The target is the L25 domain-containing protein of the bacterial large ribosomal subunit protein bL25.

Target sequence: MAIELVAEPRAELGKEQAKKLRADNRLPGNVYGPGLPESRAISFNLHETEKTIKDHGRDAEYELVLEGQKYPVRIQDIELEPIYKDFLHIDLLVKGNG

Starting nanobody, numbered sequentially along the chain: QVQLQESGGGLVQAGGSLRLSCAASGRTSSDYYFGWFRQAPGKEREFVAAIDWSDGSTNYADSVKGRFTISRDNAKNTVYLQMNSLKPEDTAVYYCAALEIRRPRGPKYYWGQGTQVTVSS

This is the structural model for those sequences.
């Protein structure tokens, strides 16, 4: 069974909004890939997402839950704070079903 | 910078076939998804098919599975969409799209200008 990453859409973009999101325990991210006509800006619970990814590893089978839809995804990139390695931003790539 | 040019659209009777081509230029790596979207008048652009350029894996919208096939020709930097068993509801402008994944500033989508496909009953 795939490990769920629960997200919500976000309208808050840019560096200053990303800092505010993280201060409010939200991890900014994007999702893109097959089936999507553009990158979608999303956010996750920061601490829960950090724990989930650290517990299961970057290469585990993940599933994005967004707006009641589920997308098989892989973690494409995680931006880390250089000293303490806190998650700053995460990119998800929708996996093909082909 | 990737540039995309579609061709192969036209008028066809229901049940017929068309093959769309999308010539790509400016590609510098294999870390791309290429695909097709379509847009009928008054509707939102919808996904049709995609192919991962690096490993050839494909993805299709449910509405076209079994009827459409996406393929690639590495030597010609071209992506094809073979459309069989066409229906009037397939009528739309078909757009080639590319998604470049590995970029310093994040992923980028590129779009062609579109080619009209009209399926008459």
């Amino acid at each position: 069974m795939a490990i769920e990453l629960v997200a919500e859409p976000r309208a808050e973009l840019g560096k200053e909004q990303a800092k505010k999101l993280r201060a409010d325990n939200r991890l900014p991210g994007n999702v893109y890939g097959p089936g999507l006509p553009e990158s979608r800006a999303i956010s996750f619970n920061l601490h829960e997402t950090e724990k989930t990814i650290k517990d299961h590893g970057r290469d585990a089978e993940y599933e994005l839950v967004l707006e009641g839809q589920k997308y098989p995804v892989r973690i494409q990139d995680i931006e880390l704070e250089p000293i303490y390695k806190d998650f700053l931003h995460i990119d998800l790539l929708v996996k093909g079903n082909g | 910078q990737v540039q995309l040019q579609e061709s192969g659209g036209g008028l066809v009777q229901a049940g017929g076939s068309l093959r769309l081509s999308c010539a790509a230029s400016g590609r510098t790596s294999s870390d791309y998804y290429f695909g097709w979207f379509r847009q009928a008048p008054g509707k939102e652009r919808e996904f049709v098919a995609a192919i991962d350029w690096s490993d050839g894996s494909t993805n299709y919208a449910d509405s076209v599975k079994g009827r459409f096939t996406i393929s690639r020709d590495n030597a010609k930097n071209t992506v094809y969409l073979q459309m069989n068993s066409l229906k009037p509801e397939d009528t739309a402008v078909y757009y080639c799209a590319a998604l470049e994944i590995r970029r310093p500033r994040g992923p980028k989508y590129y779009w062609g200008q579109g080619t009209q496909v009209t399926v008459s009953s």

Nothing here is measured in the lab: every structure and every outcome is a computed prediction.

Trial 1 makes T58Y, N59D and Y109I, and this binder is predicted to fall far short of the starting design, the current lead. In the lead, Tyr109 of CDR3 lies against target Tyr32, Leu36, Pro37 and Glu38 and hydrogen-bonds to the backbone of Gly33 and Leu36. In CDR2, Thr58 shares a backbone hydrogen bond with target Gly98, while Asn59 touches Pro34 and Gly96 and bonds to Asn97. The variant has no reliable pose. Isoleucine offers neither a ring nor a hydroxyl, a plausible cause, though the CDR2 edits may contribute.

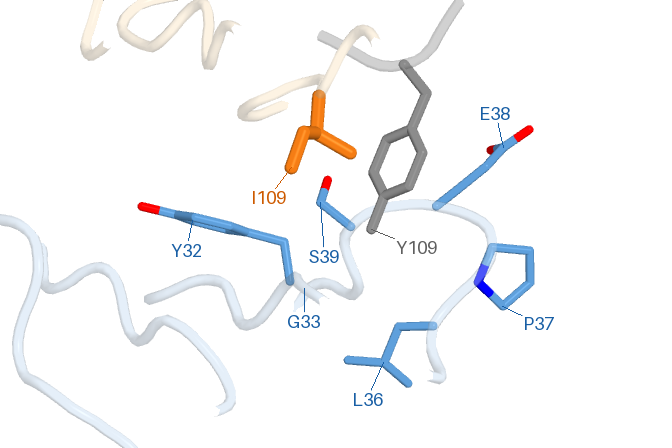
Y109I beside target Tyr32 and Gly33 and the Leu36 to Ser39 stretch, with the old side chain gray, the new one orange and target residues blue. In every panel, a dashed line is a polar contact in that particular model; only those that persist from model to model count as bonds in the text.

Trial 2 combines L99R and Y109R, and the variant is expected to bind much less tightly than the current lead. Binder Leu99, in CDR3, normally rests on target Tyr32 and Gly33, next to the surface Tyr109 covers. No dependable binding mode emerges. Two long, charged side chains probably suit this largely nonpolar patch poorly, even with target Glu38 nearby.

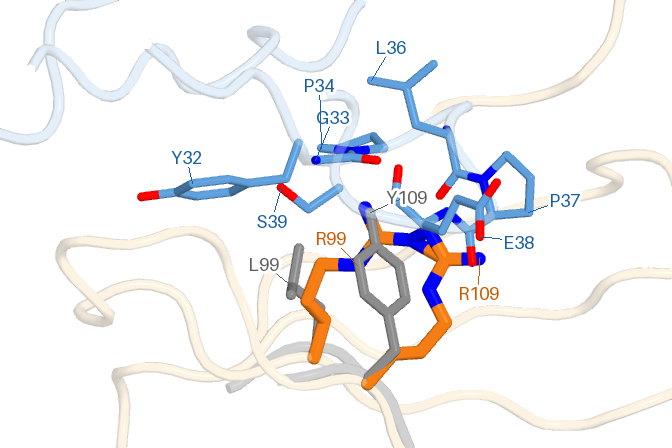
Y109R and L99R laid onto the earlier design's pose, near target Tyr32, Gly33, Pro34 and Leu36.

If the binder takes on T58Y and Y109L, as in trial 3, its modelled engagement with the target is severely impaired. The variant cannot be placed with confidence. Leucine keeps position 109 hydrophobic but has no side-chain group to bond with the target backbone. That suggests hydrophobicity alone is insufficient, although the bulky Tyr58 clouds the comparison.

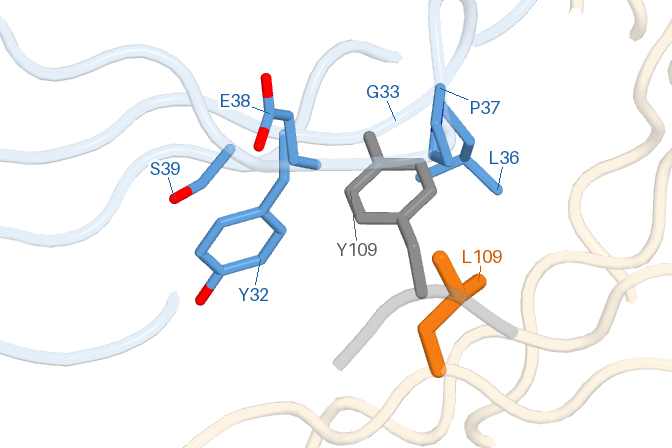
Y109L among target Tyr32, Gly33, Leu36, Pro37 and Glu38.

In trial 4, the combination of A50V, P107V and Y109L is predicted to weaken binding greatly. In the current lead, Ala50 of CDR2 only grazes target Pro34, and Pro107 of CDR3 leans on target Tyr32. The docking again becomes uncertain, this time with Thr58 intact. Losing Tyr109 is the common thread so far, but the valines could also crowd the interface or loosen CDR3.

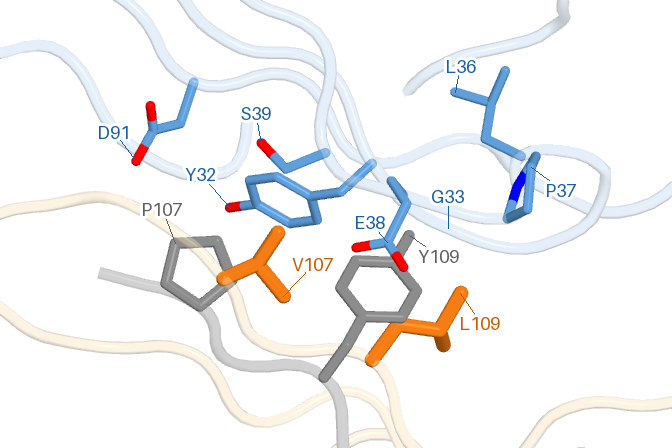
Y109L and P107V with target Tyr32, Leu36, Pro37 and Asp91.

For the T58Y and L99Y variant of trial 5, the modelled interface binds far worse than the current lead's. Tyr109 is untouched, yet no trustworthy pose remains. Thr58 holds target Gly98 through its backbone, so a larger side chain has no obvious benefit there. At position 99, a tyrosine may be too large for the space leucine fills against target Tyr32 and Gly33. Either edit could be responsible.

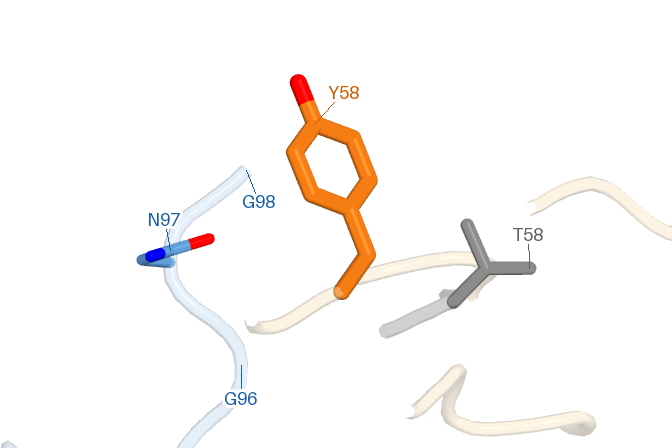
T58Y next to target Gly96, Asn97 and Gly98.

Trial 6 brings in Y33F, I101T and Y109W, and this binder is expected to underperform the current lead by a wide margin. In the lead, Tyr33 of CDR1 contacts target Pro34 and Leu93, and Ile101 of CDR3 contacts Gln76 and Leu93. The edits remove a hydroxyl at 33, make 101 smaller and more polar, and enlarge the ring at 109. With no credible complex to inspect, the loss cannot be assigned to any one of them.

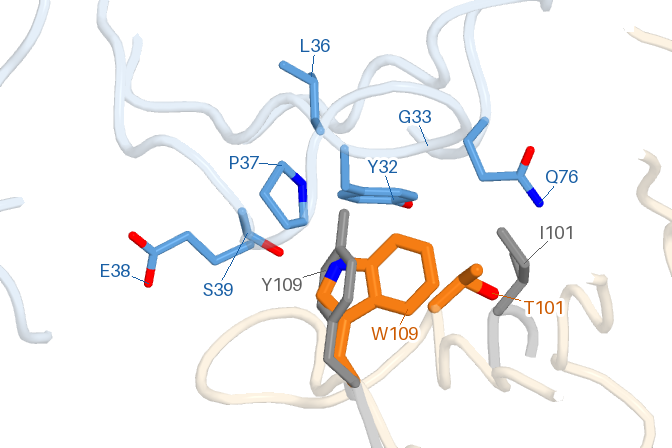
Y109W and I101T with target Tyr32, Leu36, Pro37 and Gln76.

Trial 7 pairs P107K with Y109H, and the variant is predicted to hold the target far more weakly than the current lead. Both original residues touch target Tyr32, and without them the binder finds no convincing placement. Histidine is aromatic, but it is shorter and more polar than tyrosine and may not span the same surface. Lysine meanwhile replaces a rigid proline with a flexible, charged chain.

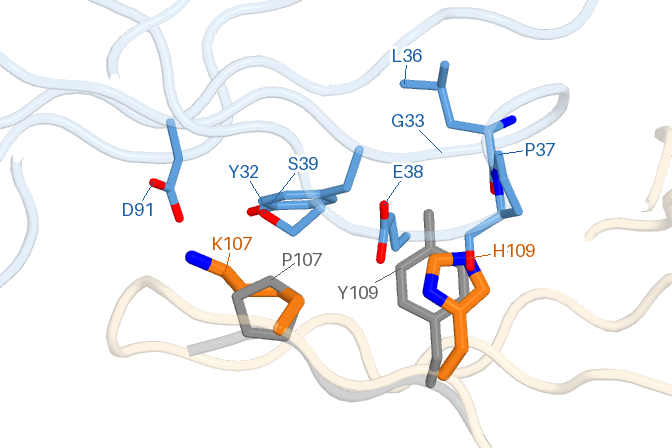
Y109H and P107K laid onto the earlier design's pose, near target Tyr32, Leu36, Pro37 and Asp91.

With S29G and F34M in trial 8, the binder's computed engagement with the target is enhanced. Neither CDR1 position makes lasting contact with the target, before or after. Elsewhere, framework Phe47 gains target Pro34 as Asn59 loses it, Leu99 leaves target Tyr32, and Ile101 leaves Leu93. These shifts do not explain the gain, though a more flexible loop or altered packing beneath CDR1 might let the binder seat differently. Both edits carry forward in the current lead.

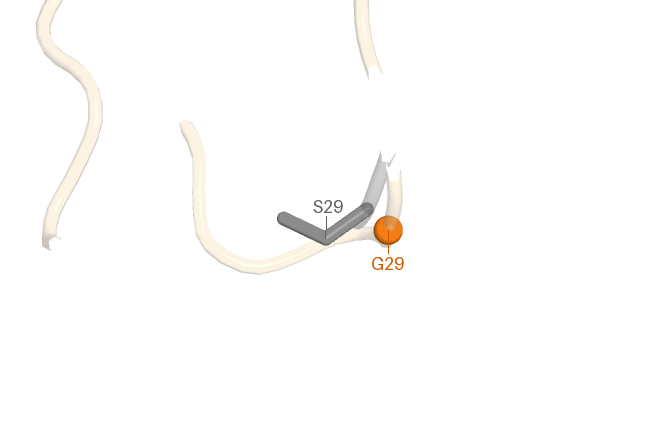
S29G, with no target residue close enough to be drawn.

In trial 9, I101A together with R103K is expected to impair binding. Binder Ile101 now rests on target Tyr32, and alanine gives up that contact while a backbone hydrogen bond to Gln76 appears. Arg103 of CDR3 bonds to the backbone of target Gln76 and forms a salt bridge with Asp77, but also sits near the like charge of target Arg58. Lysine keeps the salt bridge and sheds the other two interactions. Lost nonpolar contact at 101 is a reasonable explanation, though the pair is not separated.

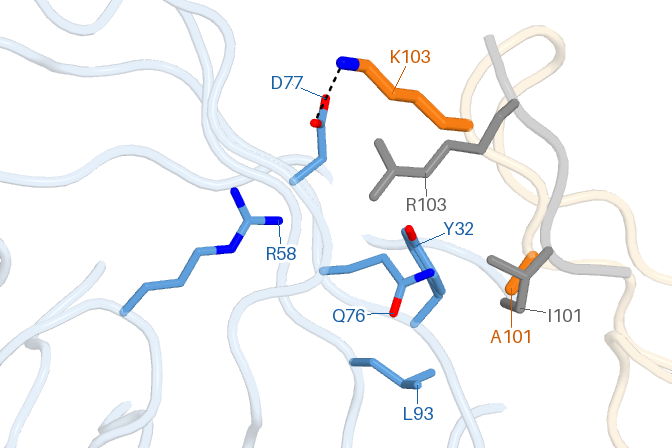
R103K and I101A with target Tyr32, Arg58, Gln76 and Asp77.

For the T28I and L99I variant of trial 10, the predicted interface binds worse than the current lead's. Position 28 in CDR1 stays clear of the target, and Ile99 touches target Gly33 just as leucine does. Binder Asn59 regains target Pro34, but Tyr109 loses its contact with Tyr32. Isoleucine branches closer to the backbone than leucine, and that change of shape may unsettle the neighboring CDR3 packing.

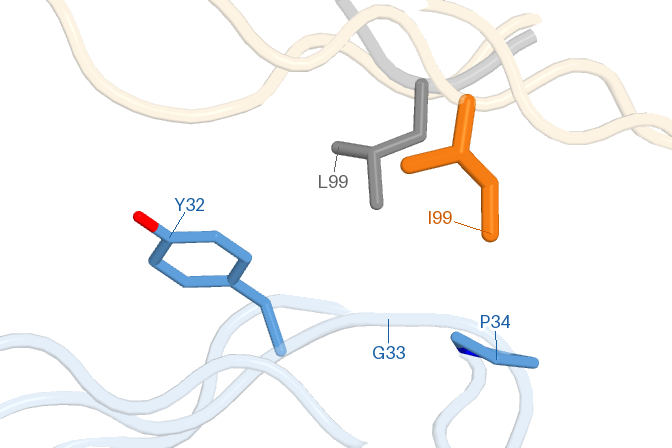
L99I facing target Tyr32, Gly33 and Pro34.

Trial 11 makes T58R and L99F, and this binder is predicted to trail the current lead badly. Position 58 now only brushes target Asn97, whether it is threonine or arginine. Phe99 reaches beyond target Gly33 to Pro34 and Leu93, while binder Tyr109 comes away from Leu36. The added contacts bring no net benefit, perhaps because the larger ring disturbs the fit of Tyr109. An effect of the new charge at 58 cannot be excluded.

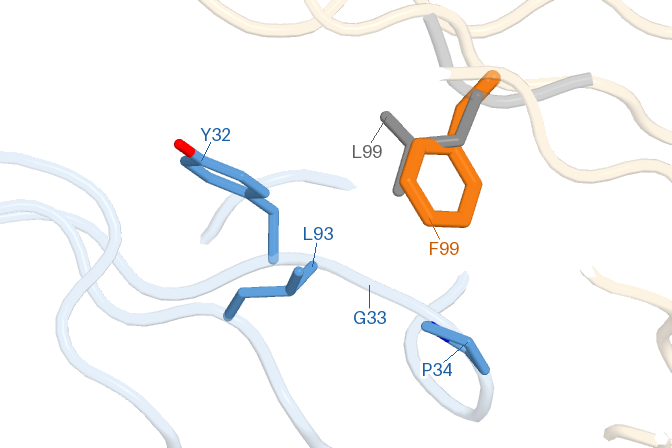
L99F with target Tyr32, Gly33, Pro34 and Leu93.

Trial 12 combines Y33Q, T58N and R103S, and the variant is expected to bind much less tightly than the current lead. Glutamine replaces the ring that covers target Pro34 and Leu93, serine cannot form the salt bridge to Asp77, and position 58 has little contact to lose. No reliable pose is found. Aromatic rings stack well on proline, which makes the loss of Tyr33 a plausible but unproven cause.

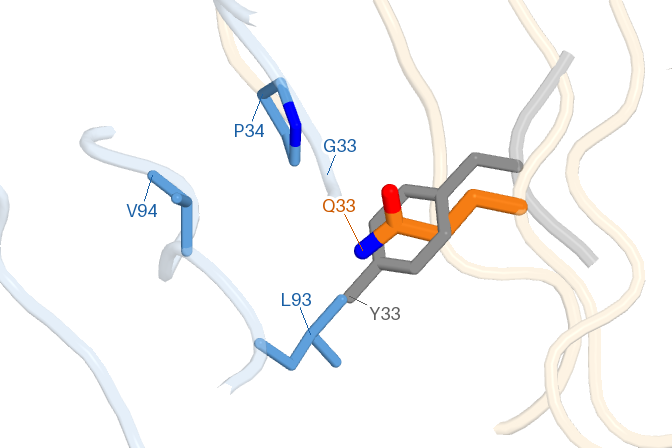
Y33Q near target Gly33, Pro34, Leu93 and Val94.

If the binder takes on L99H and Y109R, as in trial 13, its modelled engagement is sharply reduced. In the current lead, Leu99 covers target Gly33, and Tyr109 spans Tyr32 and Leu36 through Ser39 while keeping both hydrogen bonds to the backbone. The variant has no well-defined position on the target. As in trial 2, making both residues polar seems to undermine the center of the interface.

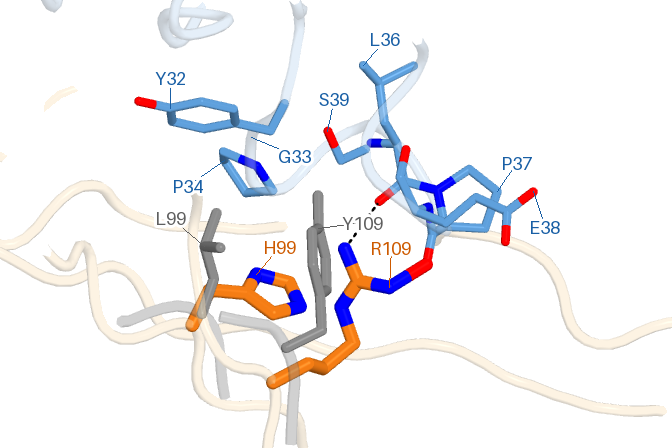
Y109R and L99H with target Tyr32, Gly33, Pro34, Leu36 and Pro37.

In trial 14, the set of T28I, D31N and R103V is predicted to improve binding. The two CDR1 positions stay off the target. Val103 has no steady contact either, so the salt bridge to target Asp77 and the bond to Gln76 disappear, along with the close approach to Arg58. Binder Leu99 gains target Pro34, and Tyr33 loses Leu93. Relief of repulsion may help, but lysine also escapes Arg58 in trial 9 without a net gain, so the cause remains open. The salt bridge at least appears dispensable, and all three edits join the current lead.

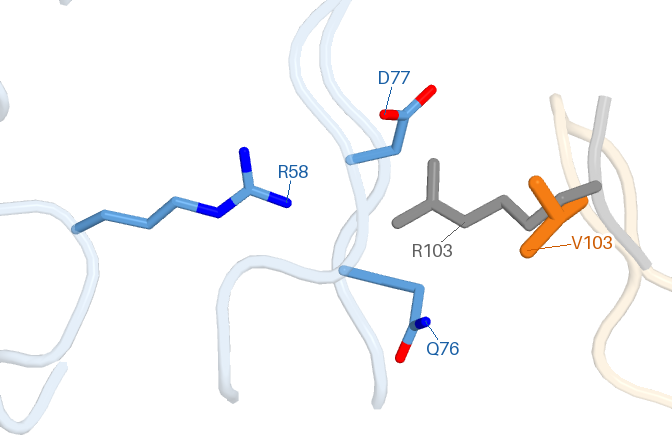
R103V with target Arg58, Gln76 and Asp77.

For the N59Q and Y109L variant of trial 15, the computed interface binds far worse than the current lead's. Binder Asn59 sits against target Gly96 and bonds to the backbone of Asn97, a geometry that the longer glutamine may not reproduce. Leucine again removes the ring and hydroxyl at 109. The pose is unresolved, as it is for both earlier variants carrying Leu109.

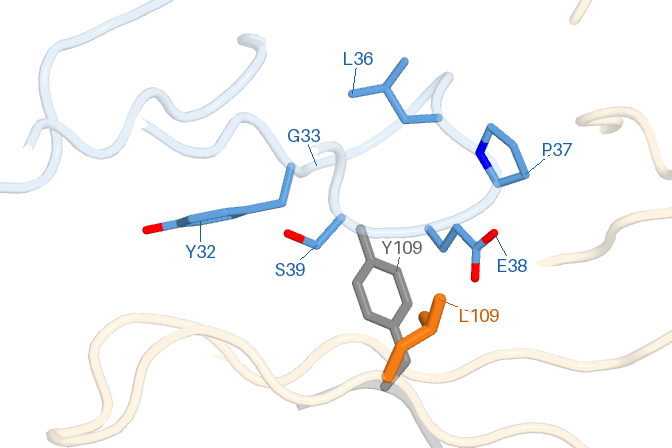
Y109L beside target Tyr32 and Gly33 and the Leu36 to Ser39 stretch.

Trial 16 introduces Y33M, A50V and R105S, and this binder is expected to fall well below the current lead. Binder Tyr33 lies on target Pro34 and Ala50 just reaches it, while Arg105 of CDR3 has no steady partner. The variant does not dock convincingly. Trading a flat ring for flexible methionine and adding bulk at 50 could both spoil the fit around that proline.

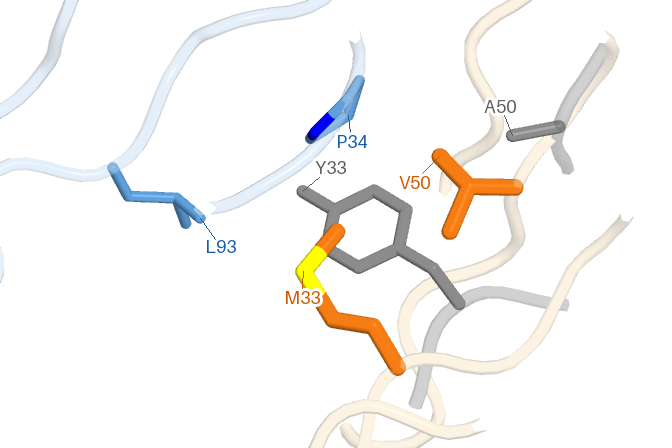
Y33M and A50V with target Pro34 and Leu93.

Trial 17 pairs P107A with Y109W, and the variant is predicted to bind about as tightly as the current lead. Ala107 keeps the contact with target Tyr32. Trp109 covers the same residues as tyrosine, adds Ser39 and retains the hydrogen bond to the Leu36 backbone, losing the one to Gly33. Binder Arg105 also picks up target Asp77 and Asp91 and a salt bridge with Glu79, which may offset that loss. A large ring with a hydrogen-bond donor can apparently serve here, so the collapse in trial 6 may owe more to its other edits or its earlier background. Neither edit is kept.

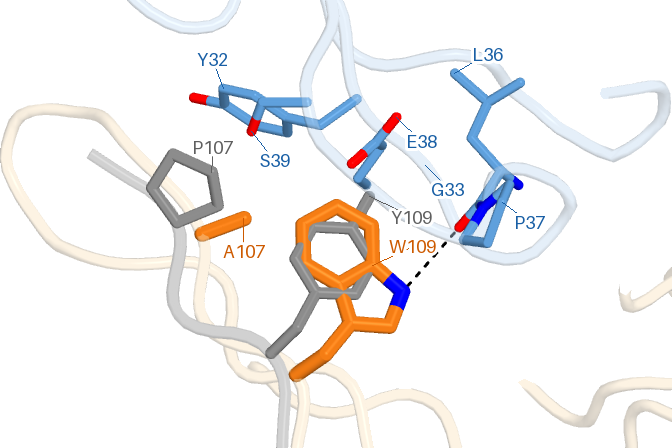
Y109W and P107A with target Tyr32, Gly33, Leu36, Pro37 and Ser39.

With P104G and K108A in trial 18, the binder's engagement with the target is expected to be enhanced. Neither CDR3 position touches the target steadily in either form, so the contacts do not account for the gain. Glycine frees the backbone and alanine removes a positive charge, and either might help the loop present Pro107 and Tyr109. Both edits are kept.

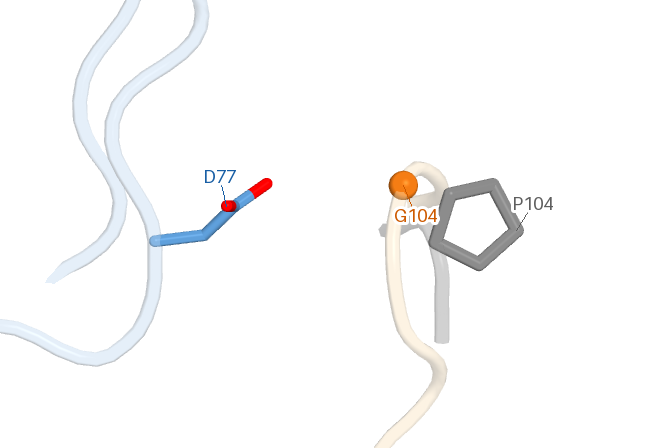
P104G near target Asp77.

The trial 18 design is the best overall, carrying T28I, S29G, D31N, F34M, R103V, P104G and K108A. It is predicted to bind far better than the starting nanobody, although its modelled interface is only moderately confident.

Final sequence: QVQLQESGGGLVQAGGSLRLSCAASGRIGSNYYMGWFRQAPGKEREFVAAIDWSDGSTNYADSVKGRFTISRDNAKNTVYLQMNSLKPEDTAVYYCAALEIRVGRGPAYYWGQGTQVTVSS

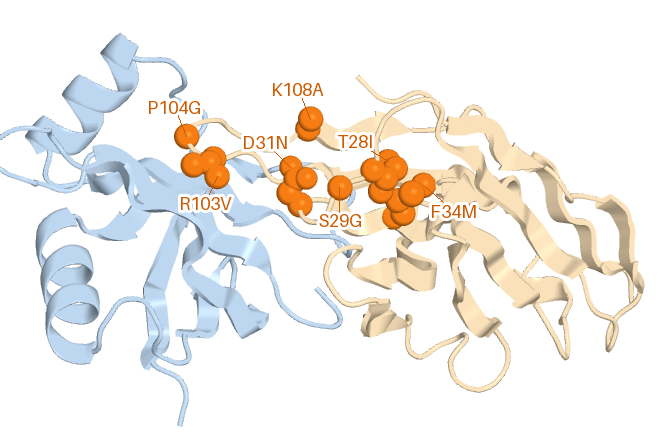
The whole final complex, with the target pale blue, the binder pale orange and the side chains that differ from the start as orange spheres.

The predictions favor a binder that wraps target Tyr32 and the following loop, Gly33 to Ser39, in aromatic and other nonpolar side chains. Binder position 109 has the broadest footprint and appears to need a large ring that can hydrogen-bond to the target backbone. Tyrosine does this, and tryptophan is tolerated in one combination. Position 99 does best as leucine, against target Gly33 and Pro34, and position 33 as tyrosine, on Pro34. Ile101 and Pro107 cover target Tyr32, with alanine a possible substitute at 107. Asn59 supplies a short polar link to target Gly96 and Asn97. Framework Phe37, Phe47 and Trp111 complete the nonpolar surface along target Pro34 to Pro37, though none is varied here.

The predictions disfavor aliphatic, charged or smaller aromatic residues at 109, and bulkier, polar or differently branched ones at 99. Every variant that replaces Tyr33, Ala50, Thr58 or Asn59 also fares poorly, but these edits always come with others, so the individual blame is uncertain. A salt bridge from position 103 to target Asp77 does not appear necessary. The predicted gains all come from leaving the central contact residues in place and editing nearby CDR1 and CDR3 positions that end up making no steady contact with the target.